# An antibody against a HEAT repeat domain

A proline sits in the short loop joining two helices at this site on a HEAT repeat domain-containing protein from a Gammaproteobacteria bacterium. The binder is an antibody Fv, numbered sequentially along each chain. Every structure and effect described here comes from computation, with nothing measured.

Target: MNREEMFMQLMAVARETPETRRQLVTILSQEAFHRQSLLGTLLEDLRMRGAPVEFIECIGFLRDDDTAARALELLRG

Starting antibody: VH: EVQLQQSGPELVKPGASVKISCKASGYTFTKHAMNWVKQSPEKSLEWIGEMYIRLDEATYNQNFKAKATLTVDQSSSTAYMQLKSLTSEDSAVYYCARGMVSKTPSGHRGMDVWGTGTTVTVSS VL: DIQMTQSPASLSASVGATVTITCRTSENINNRLAWYQQRQGKSPQLLVYAASTLADGVPSRFSGSGSGTQYSLKINSLQSEDVARYYCQHFFGLPWTFGGGTQLEIK

Predicted starting complex, target first:
Amino acid sequence: MNREEMFMQLMAVARETPETRRQLVTILSQEAFHRQSLLGTLLEDLRMRGAPVEFIECIGFLRDDDTAARALELLRG
Amino acid sequence: EVQLQQSGPELVKPGASVKISCKASGYTFTKHAMNWVKQSPEKSLEWIGEMYIRLDEATYNQNFKAKATLTVDQSSSTAYMQLKSLTSEDSAVYYCARGMVSKTPSGHRGMDVWGTGTTVTVSS
Amino acid sequence: DIQMTQSPASLSASVGATVTITCRTSENINNRLAWYQQRQGKSPQLLVYAASTLADGVPSRFSGSGSGTQYSLKINSLQSEDVARYYCQHFFGLPWTFGGGTQLEIK
């Protein structure tokens, strides 16, 4: 599965999971510095809990500004 | 056929380093995390760390953070583990092991395919 | 670290018998537990994940159960090819740790 397919799959899963959607929207709405810091913290927590690998990887990709902006647009719509 | 082929046995002197390879075939290398596990007679099985291949980032067992370095070469579908400053306590069989992919929101974990194993013997 | 205590350390049973191997954990791991089989001279193989879900291709005579801090692997109708060492492992918090293993022999 390529990065775009993983991204769209994450968006679909997040839309079906209200708590995840809300958490992501809150993080993605922050300015870049704070967003990247919050995503780093979330990523470490998910790694410690043994969350699904594809979810961990996609959260890592959201540290990229363009990816984050795209995700916020999809999750607010 | 999913396979993880590891490099052959290593006989090394104390203080040296060794780099173990794990060549993946039969599946999409980047879709699964790659784990490394140590098996010794005294401590049985110990998880060393897990590499998230697309991120090129690893999470380590704290006890191995100073000992092991995990890397990947995505173009050759090969994972590596380097062990440094070897002592006799590092003599063991080392496995790479593929993490399973969860298809549920709650997630599942397990190491569903294991490599062939690499015996490292540190001489005195 | 979460401590994983397997018992018994070894056991011997006849072909056709039912055996149970236990894994006790030092804290609740919320069913994030796997069982592995390792035959002599071979790599480990996944038997059970999520405490009770059988991995693909594993004979139905194997089953996992338990919750909280108490987990079991049960082997019904023991076969000679089941001679192996069995390990539990958790996936709850880092580091992920294994039990000490249980050696199963045929009488």

Each variant is compared with the baseline, the best design so far.

## The light-chain loops and their neighbors

After light-chain Leu94Ile, how well does this antibody bind? Better than before, by prediction. The starting design cannot be placed reliably, whereas Ile94 in CDR-L3 rests against target Arg47 and Met48 and forms a backbone-to-backbone hydrogen bond with Met48. Branching near the backbone may favor the shape that bond needs. This variant becomes the baseline.

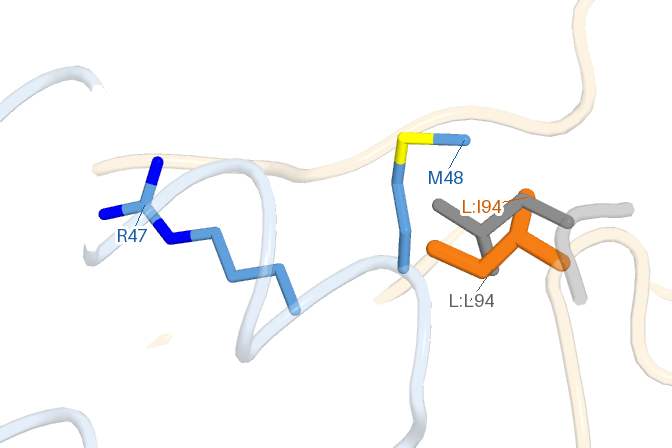
Light-chain Leu94Ile beside target Arg47 and Met48, with the old side chain gray, the new one orange and target residues blue. The close-ups each come from a single predicted structure, whose polar contacts are dashed; a bond that most other predictions lack is treated as absent in the text.

Does heavy-chain Ala33Leu with light-chain Arg32Thr + Phe91Met hurt binding? Yes, it is predicted to, and the placement becomes uncertain. In the baseline, Ala33 meets target Val53, Arg32 hydrogen-bonds to the backbone of target Arg49, and Phe91 grazes the site. Leucine may crowd Val53, or threonine may be too short for that bond. The baseline stays.

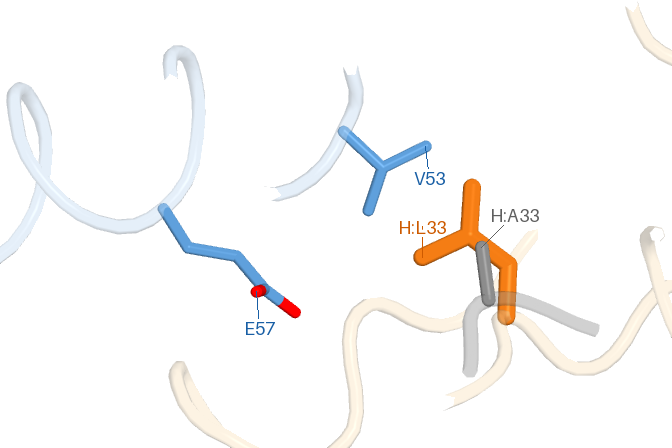
Heavy-chain Ala33Leu near target Val53 and Glu57.

## The heavy-chain loops and the rim

How would you describe the impact of heavy-chain Leu55Asn + Thr59Asp? Strongly negative in the prediction, with no dependable docking. Leu55 in CDR-H2 lies across target Glu57, Gly60 and Phe61, while Thr59 touches target Arg47. Polar asparagine may suit that partly hydrophobic patch poorly, though the swaps cannot be separated.

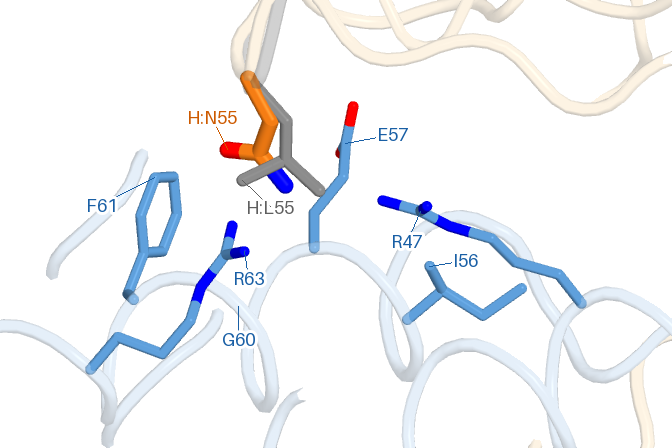
Heavy-chain Leu55Asn overlaid on the baseline pose, near target Glu57, Gly60 and Phe61.

After heavy-chain Leu55Phe + Ser106Leu and light-chain Phe92Leu, how does the antibody fare? Predicted binding is far poorer, and the pose is doubtful. Ser106 only brushes target Pro52, and Phe92 skims target Met48 and Arg49. Leu55 has the most contact to lose, so a rigid ring may fit badly there despite being hydrophobic.

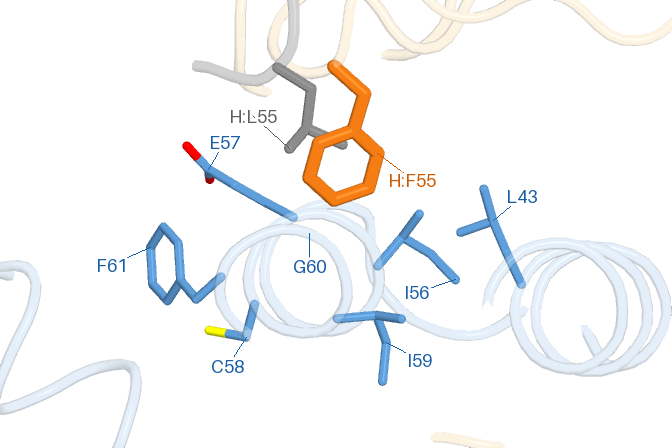
Heavy-chain Leu55Phe near target Glu57, Gly60 and Phe61.

Does heavy-chain Pro105Trp hurt binding? Yes, heavily, as modelled against this baseline. Pro105 in CDR-H3 makes only glancing contact with target Pro52, and the variant has no trustworthy placement. The contacts do not explain the drop.

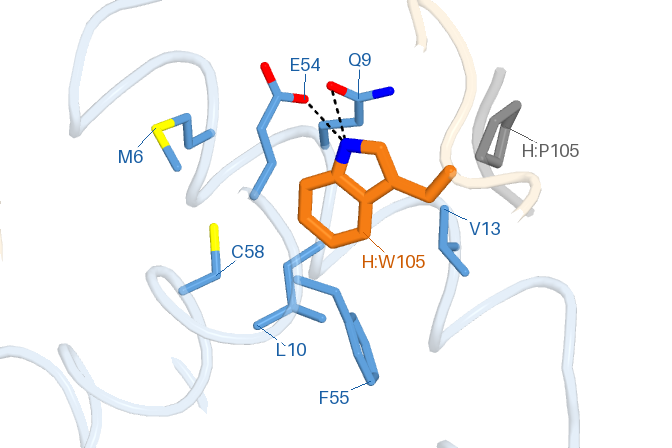
Heavy-chain Pro105Trp near target Gln9, Leu10, Glu54 and Phe55.

What is the impact of heavy-chain Lys31Ser with light-chain Phe92Glu? A large predicted loss, leaving the docking unresolved. Lys31 just reaches target Met1, and Phe92 is similarly peripheral. The pair removes a positive charge and adds a negative one, but such faint contacts offer no clear cause.

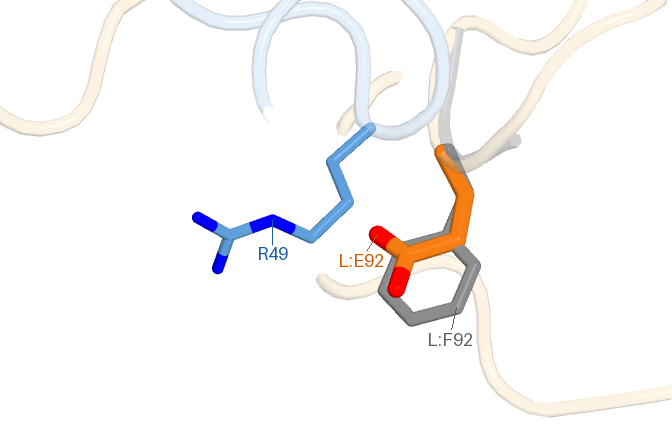
Light-chain Phe92Glu overlaid on the baseline pose, near target Arg49.

After heavy-chain Lys31Val alone, how well does the antibody bind? Much less well, the prediction says, again without a reliable pose. The light touch on target Met1 hardly accounts for this. Lysine's charge or its influence on CDR-H1 could matter.

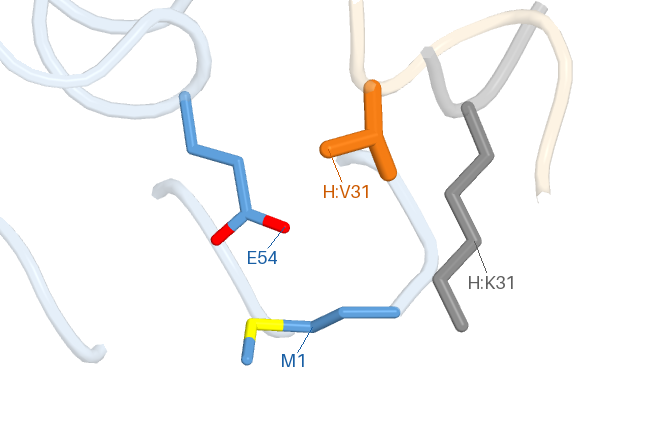
Heavy-chain Lys31Val near target Met1 and Glu54.

Does heavy-chain Lys31Gly + Glu50Ser + Arg54Val hurt binding? Yes, predicted binding falls sharply and the placement is lost. Glu50 only grazes target Val53, but Arg54 hydrogen-bonds to the backbone of target Met1, lies against Met6 and Phe61, and forms a salt bridge with Glu57. Valine has neither that reach nor that charge. Replacing Lys31 may contribute too.

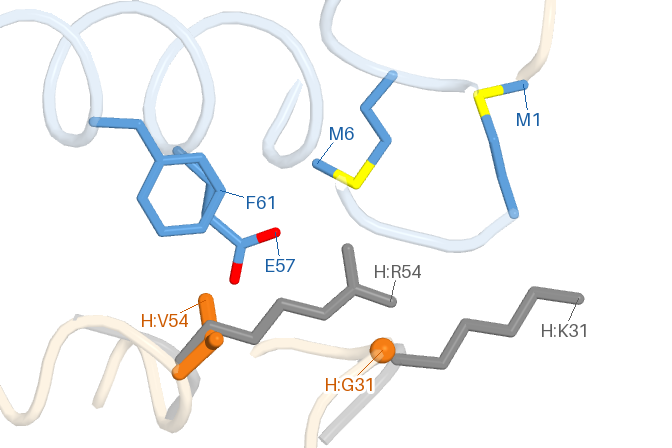
Heavy-chain Arg54Val + Lys31Gly overlaid on the baseline pose, near target Met1, Met6, Glu57 and Phe61.

How would you describe the effect of heavy-chain Leu55Ala? Strongly negative by computation, with no convincing pose. This swap isolates position 55: a methyl group probably cannot cover target Glu57, Gly60 and Phe61 as leucine does.

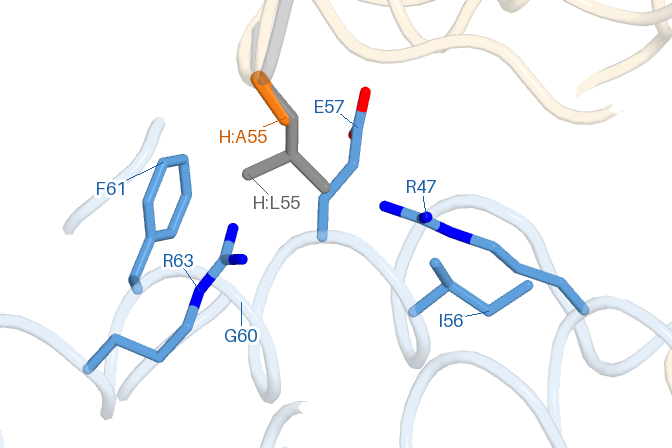
Heavy-chain Leu55Ala overlaid on the baseline pose, near target Glu57, Gly60 and Phe61.

After heavy-chain Arg109Tyr, how does binding look? Far weaker in the prediction, and the docking is uncertain. Arg109 hydrogen-bonds to the backbone of target Gly50 and Ala51. Arginine's flexible, donor-rich side chain suits exposed loop carbonyls, and tyrosine probably cannot reproduce that arrangement. The baseline still carries only Leu94Ile.

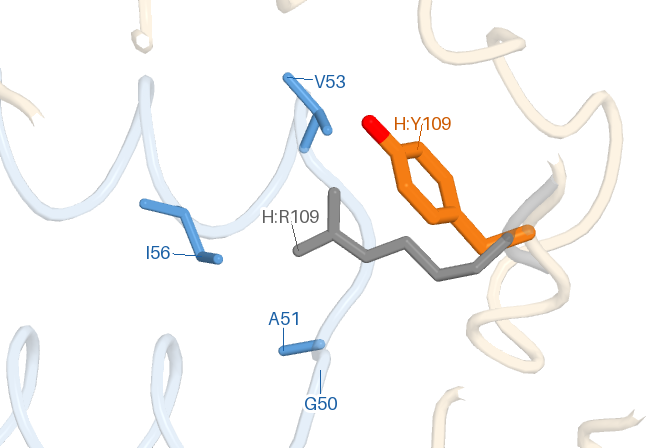
Heavy-chain Arg109Tyr overlaid on the baseline pose, near target Gly50 and Ala51.

## Around target Arg47, Val53 and the loop between

Does heavy-chain Tyr52Phe with light-chain Phe92Val + Gly93Arg hurt binding? No, it is predicted to help. Phe52 keeps tyrosine's contacts with target Arg47, Val53 and Ile56, while Val92 and Arg93 only skim target Met48 and Arg49. Heavy-chain Arg109 loses its hydrogen bond to target Gly50, and light-chain Arg32 shifts its bond from target Arg49 to Gly50. These contacts do not explain the gain. All three swaps enter the baseline.

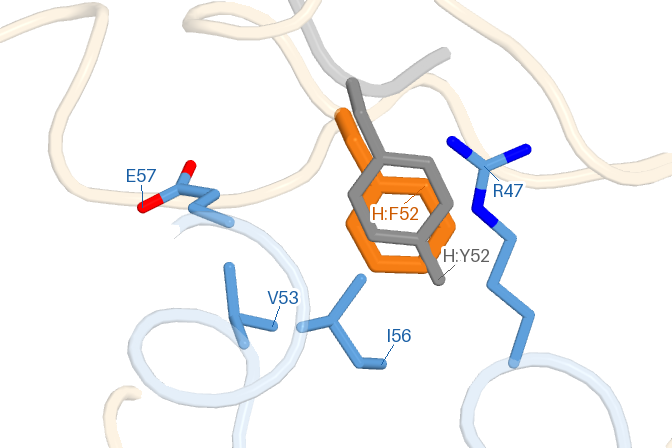
Heavy-chain Tyr52Phe beside target Arg47, Val53 and Ile56.

What is the impact of heavy-chain Phe52Asn with light-chain Arg32Phe? A steep predicted decline, with no secure placement. Asparagine gives up the ring against target Val53 and Ile56, and phenylalanine's side chain cannot hydrogen-bond to target Gly50. Either loss could be responsible.

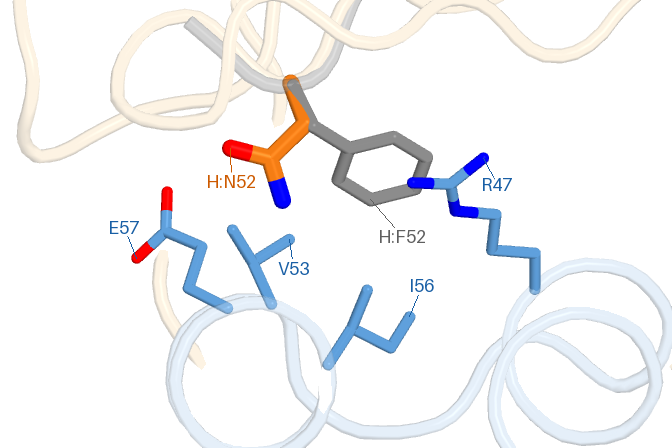
Heavy-chain Phe52Asn overlaid on the baseline pose, near target Arg47, Val53 and Ile56.

After heavy-chain Phe52Gly + Arg54Gly + Thr104Asp, how well does the antibody bind? Far less well, by prediction, and its position is unclear. The glycines remove both the ring and the salt bridge to target Glu57, and may loosen CDR-H2. Thr104 only brushes target Pro52, making it a less obvious suspect.

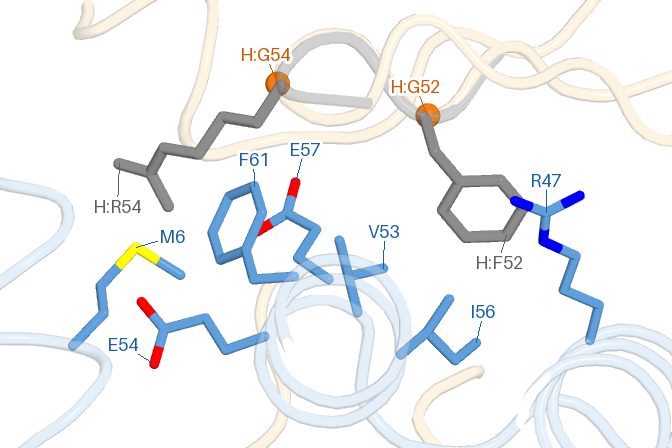
Heavy-chain Arg54Gly + Phe52Gly overlaid on the baseline pose, near target Met6, Val53, Ile56 and Glu57.

Does heavy-chain Thr30Tyr + Arg109Tyr with light-chain Val92Phe hurt binding? Yes, the computed loss is large and the pose unreliable. Thr30 and Val92 have only marginal contacts, whereas Arg109 still hydrogen-bonds to target Ala51. Arg109Tyr was damaging alone, so it is the likeliest cause. The baseline holds.

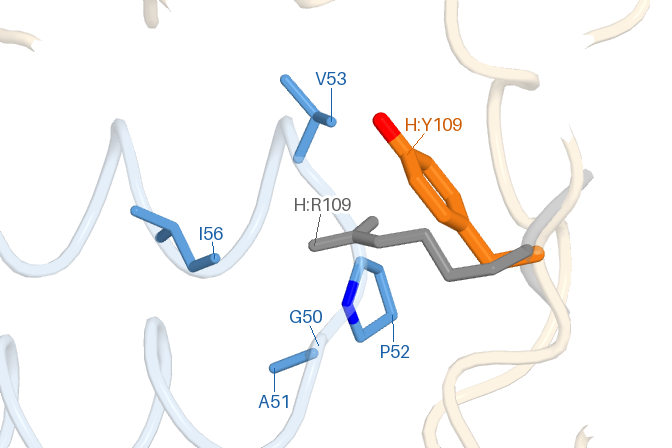
Heavy-chain Arg109Tyr near target Gly50, Ala51 and Pro52.

## CDR-H3 and the surrounding helices

How would you describe the impact of heavy-chain Phe52Tyr + Pro105Trp? Positive, according to the prediction. Tyr52 keeps the same partners. Where proline grazed target Pro52, Trp105 nestles among target Gln9, Leu10, Phe55 and Cys58 and hydrogen-bonds to Glu54. A broad ring with an NH donor suits that mixed surface and plausibly drives the gain.

This variant differs from the earlier Pro105Trp variant only by light-chain Val92 and Arg93, so the swap's predicted effect depends on its background. Both heavy-chain swaps are kept.

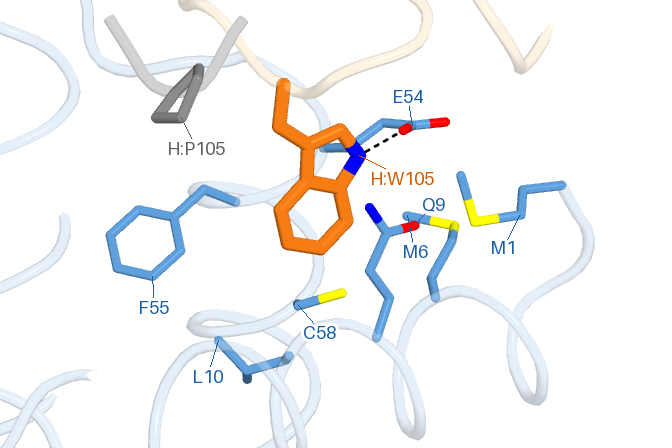
Heavy-chain Pro105Trp, with the old antibody overlaid on the new pose, near target Gln9, Leu10, Glu54, Phe55 and Cys58.

After heavy-chain Gly107Trp and light-chain Arg93Asn, how does the antibody fare? Predicted binding is much better. Glycine scarcely reached the target, while Trp107 spreads over target Arg49, Gly50, Ala51 and Pro52. Asn93 remains as peripheral as arginine was. The added ring surface is the likelier explanation, although neither swap is tested alone. Both join the baseline.

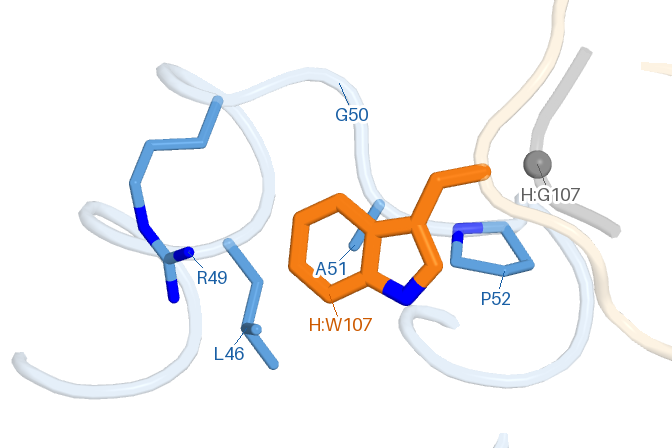
Heavy-chain Gly107Trp against target Arg49, Gly50, Ala51 and Pro52.

Does heavy-chain Leu55Val + Val101Thr with light-chain Trp96Tyr hurt binding? Yes, severely in the prediction, with no dependable pose. Shorter valine may underfill the patch at target Gly60 and Phe61, and tyrosine may cover target Gly50 less well than Trp96. Val101 only grazes target Glu54. The baseline is unchanged.

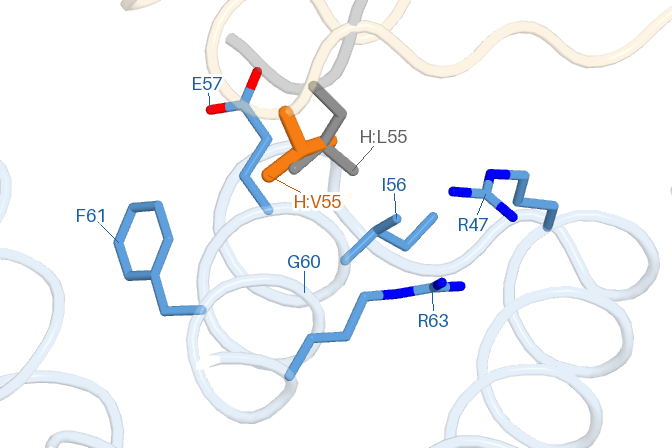
Heavy-chain Leu55Val near target Glu57, Gly60 and Phe61.

## The whole interface

The best design carries heavy-chain Pro105Trp + Gly107Trp and light-chain Phe92Val + Gly93Asn + Leu94Ile. It is predicted to bind far better than the start, with a confidently modelled interface.

Final antibody: VH: EVQLQQSGPELVKPGASVKISCKASGYTFTKHAMNWVKQSPEKSLEWIGEMYIRLDEATYNQNFKAKATLTVDQSSSTAYMQLKSLTSEDSAVYYCARGMVSKTWSWHRGMDVWGTGTTVTVSS VL: DIQMTQSPASLSASVGATVTITCRTSENINNRLAWYQQRQGKSPQLLVYAASTLADGVPSRFSGSGSGTQYSLKINSLQSEDVARYYCQHFVNIPWTFGGGTQLEIK

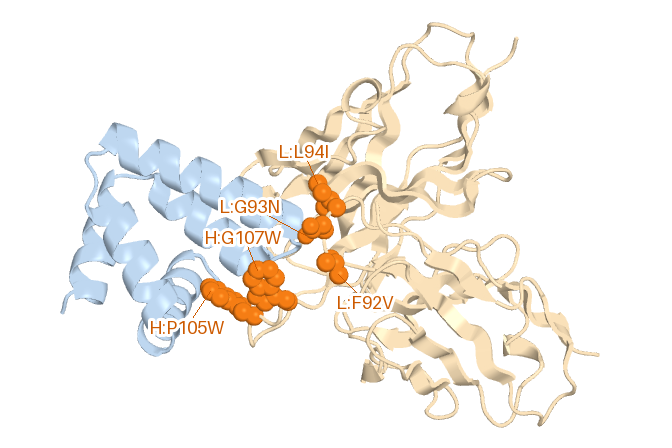
The final complex, with the target pale blue, the antibody pale orange and side chains that differ from the start as orange spheres.

The predictions favor large rings in CDR-H3: heavy-chain Trp105 between the target helices bearing Leu10 and Phe55, and Trp107 over the loop ending at Pro52. That loop's backbone takes hydrogen bonds from heavy-chain Arg109, while light-chain Arg32 and Ile94 bond to target Arg49 and Met48, and light-chain Trp96 covers Gly50.

In heavy-chain CDR-H2, they favor an aromatic residue at 52 against target Val53 and Ile56, and leucine at 55 against Gly60 and Phe61. Charges complement each other: heavy-chain Arg54 pairs with target Glu54 and Glu57, and heavy-chain Glu57 with target Arg47 and Arg63.

On the heavy chain, the predictions argue against shrinking Leu55 or replacing Arg109 or Lys31 and, from combined swaps only, against losing Arg54 or the ring at 52. They also favor judging each swap in its current background, since even peripheral residues can change the result.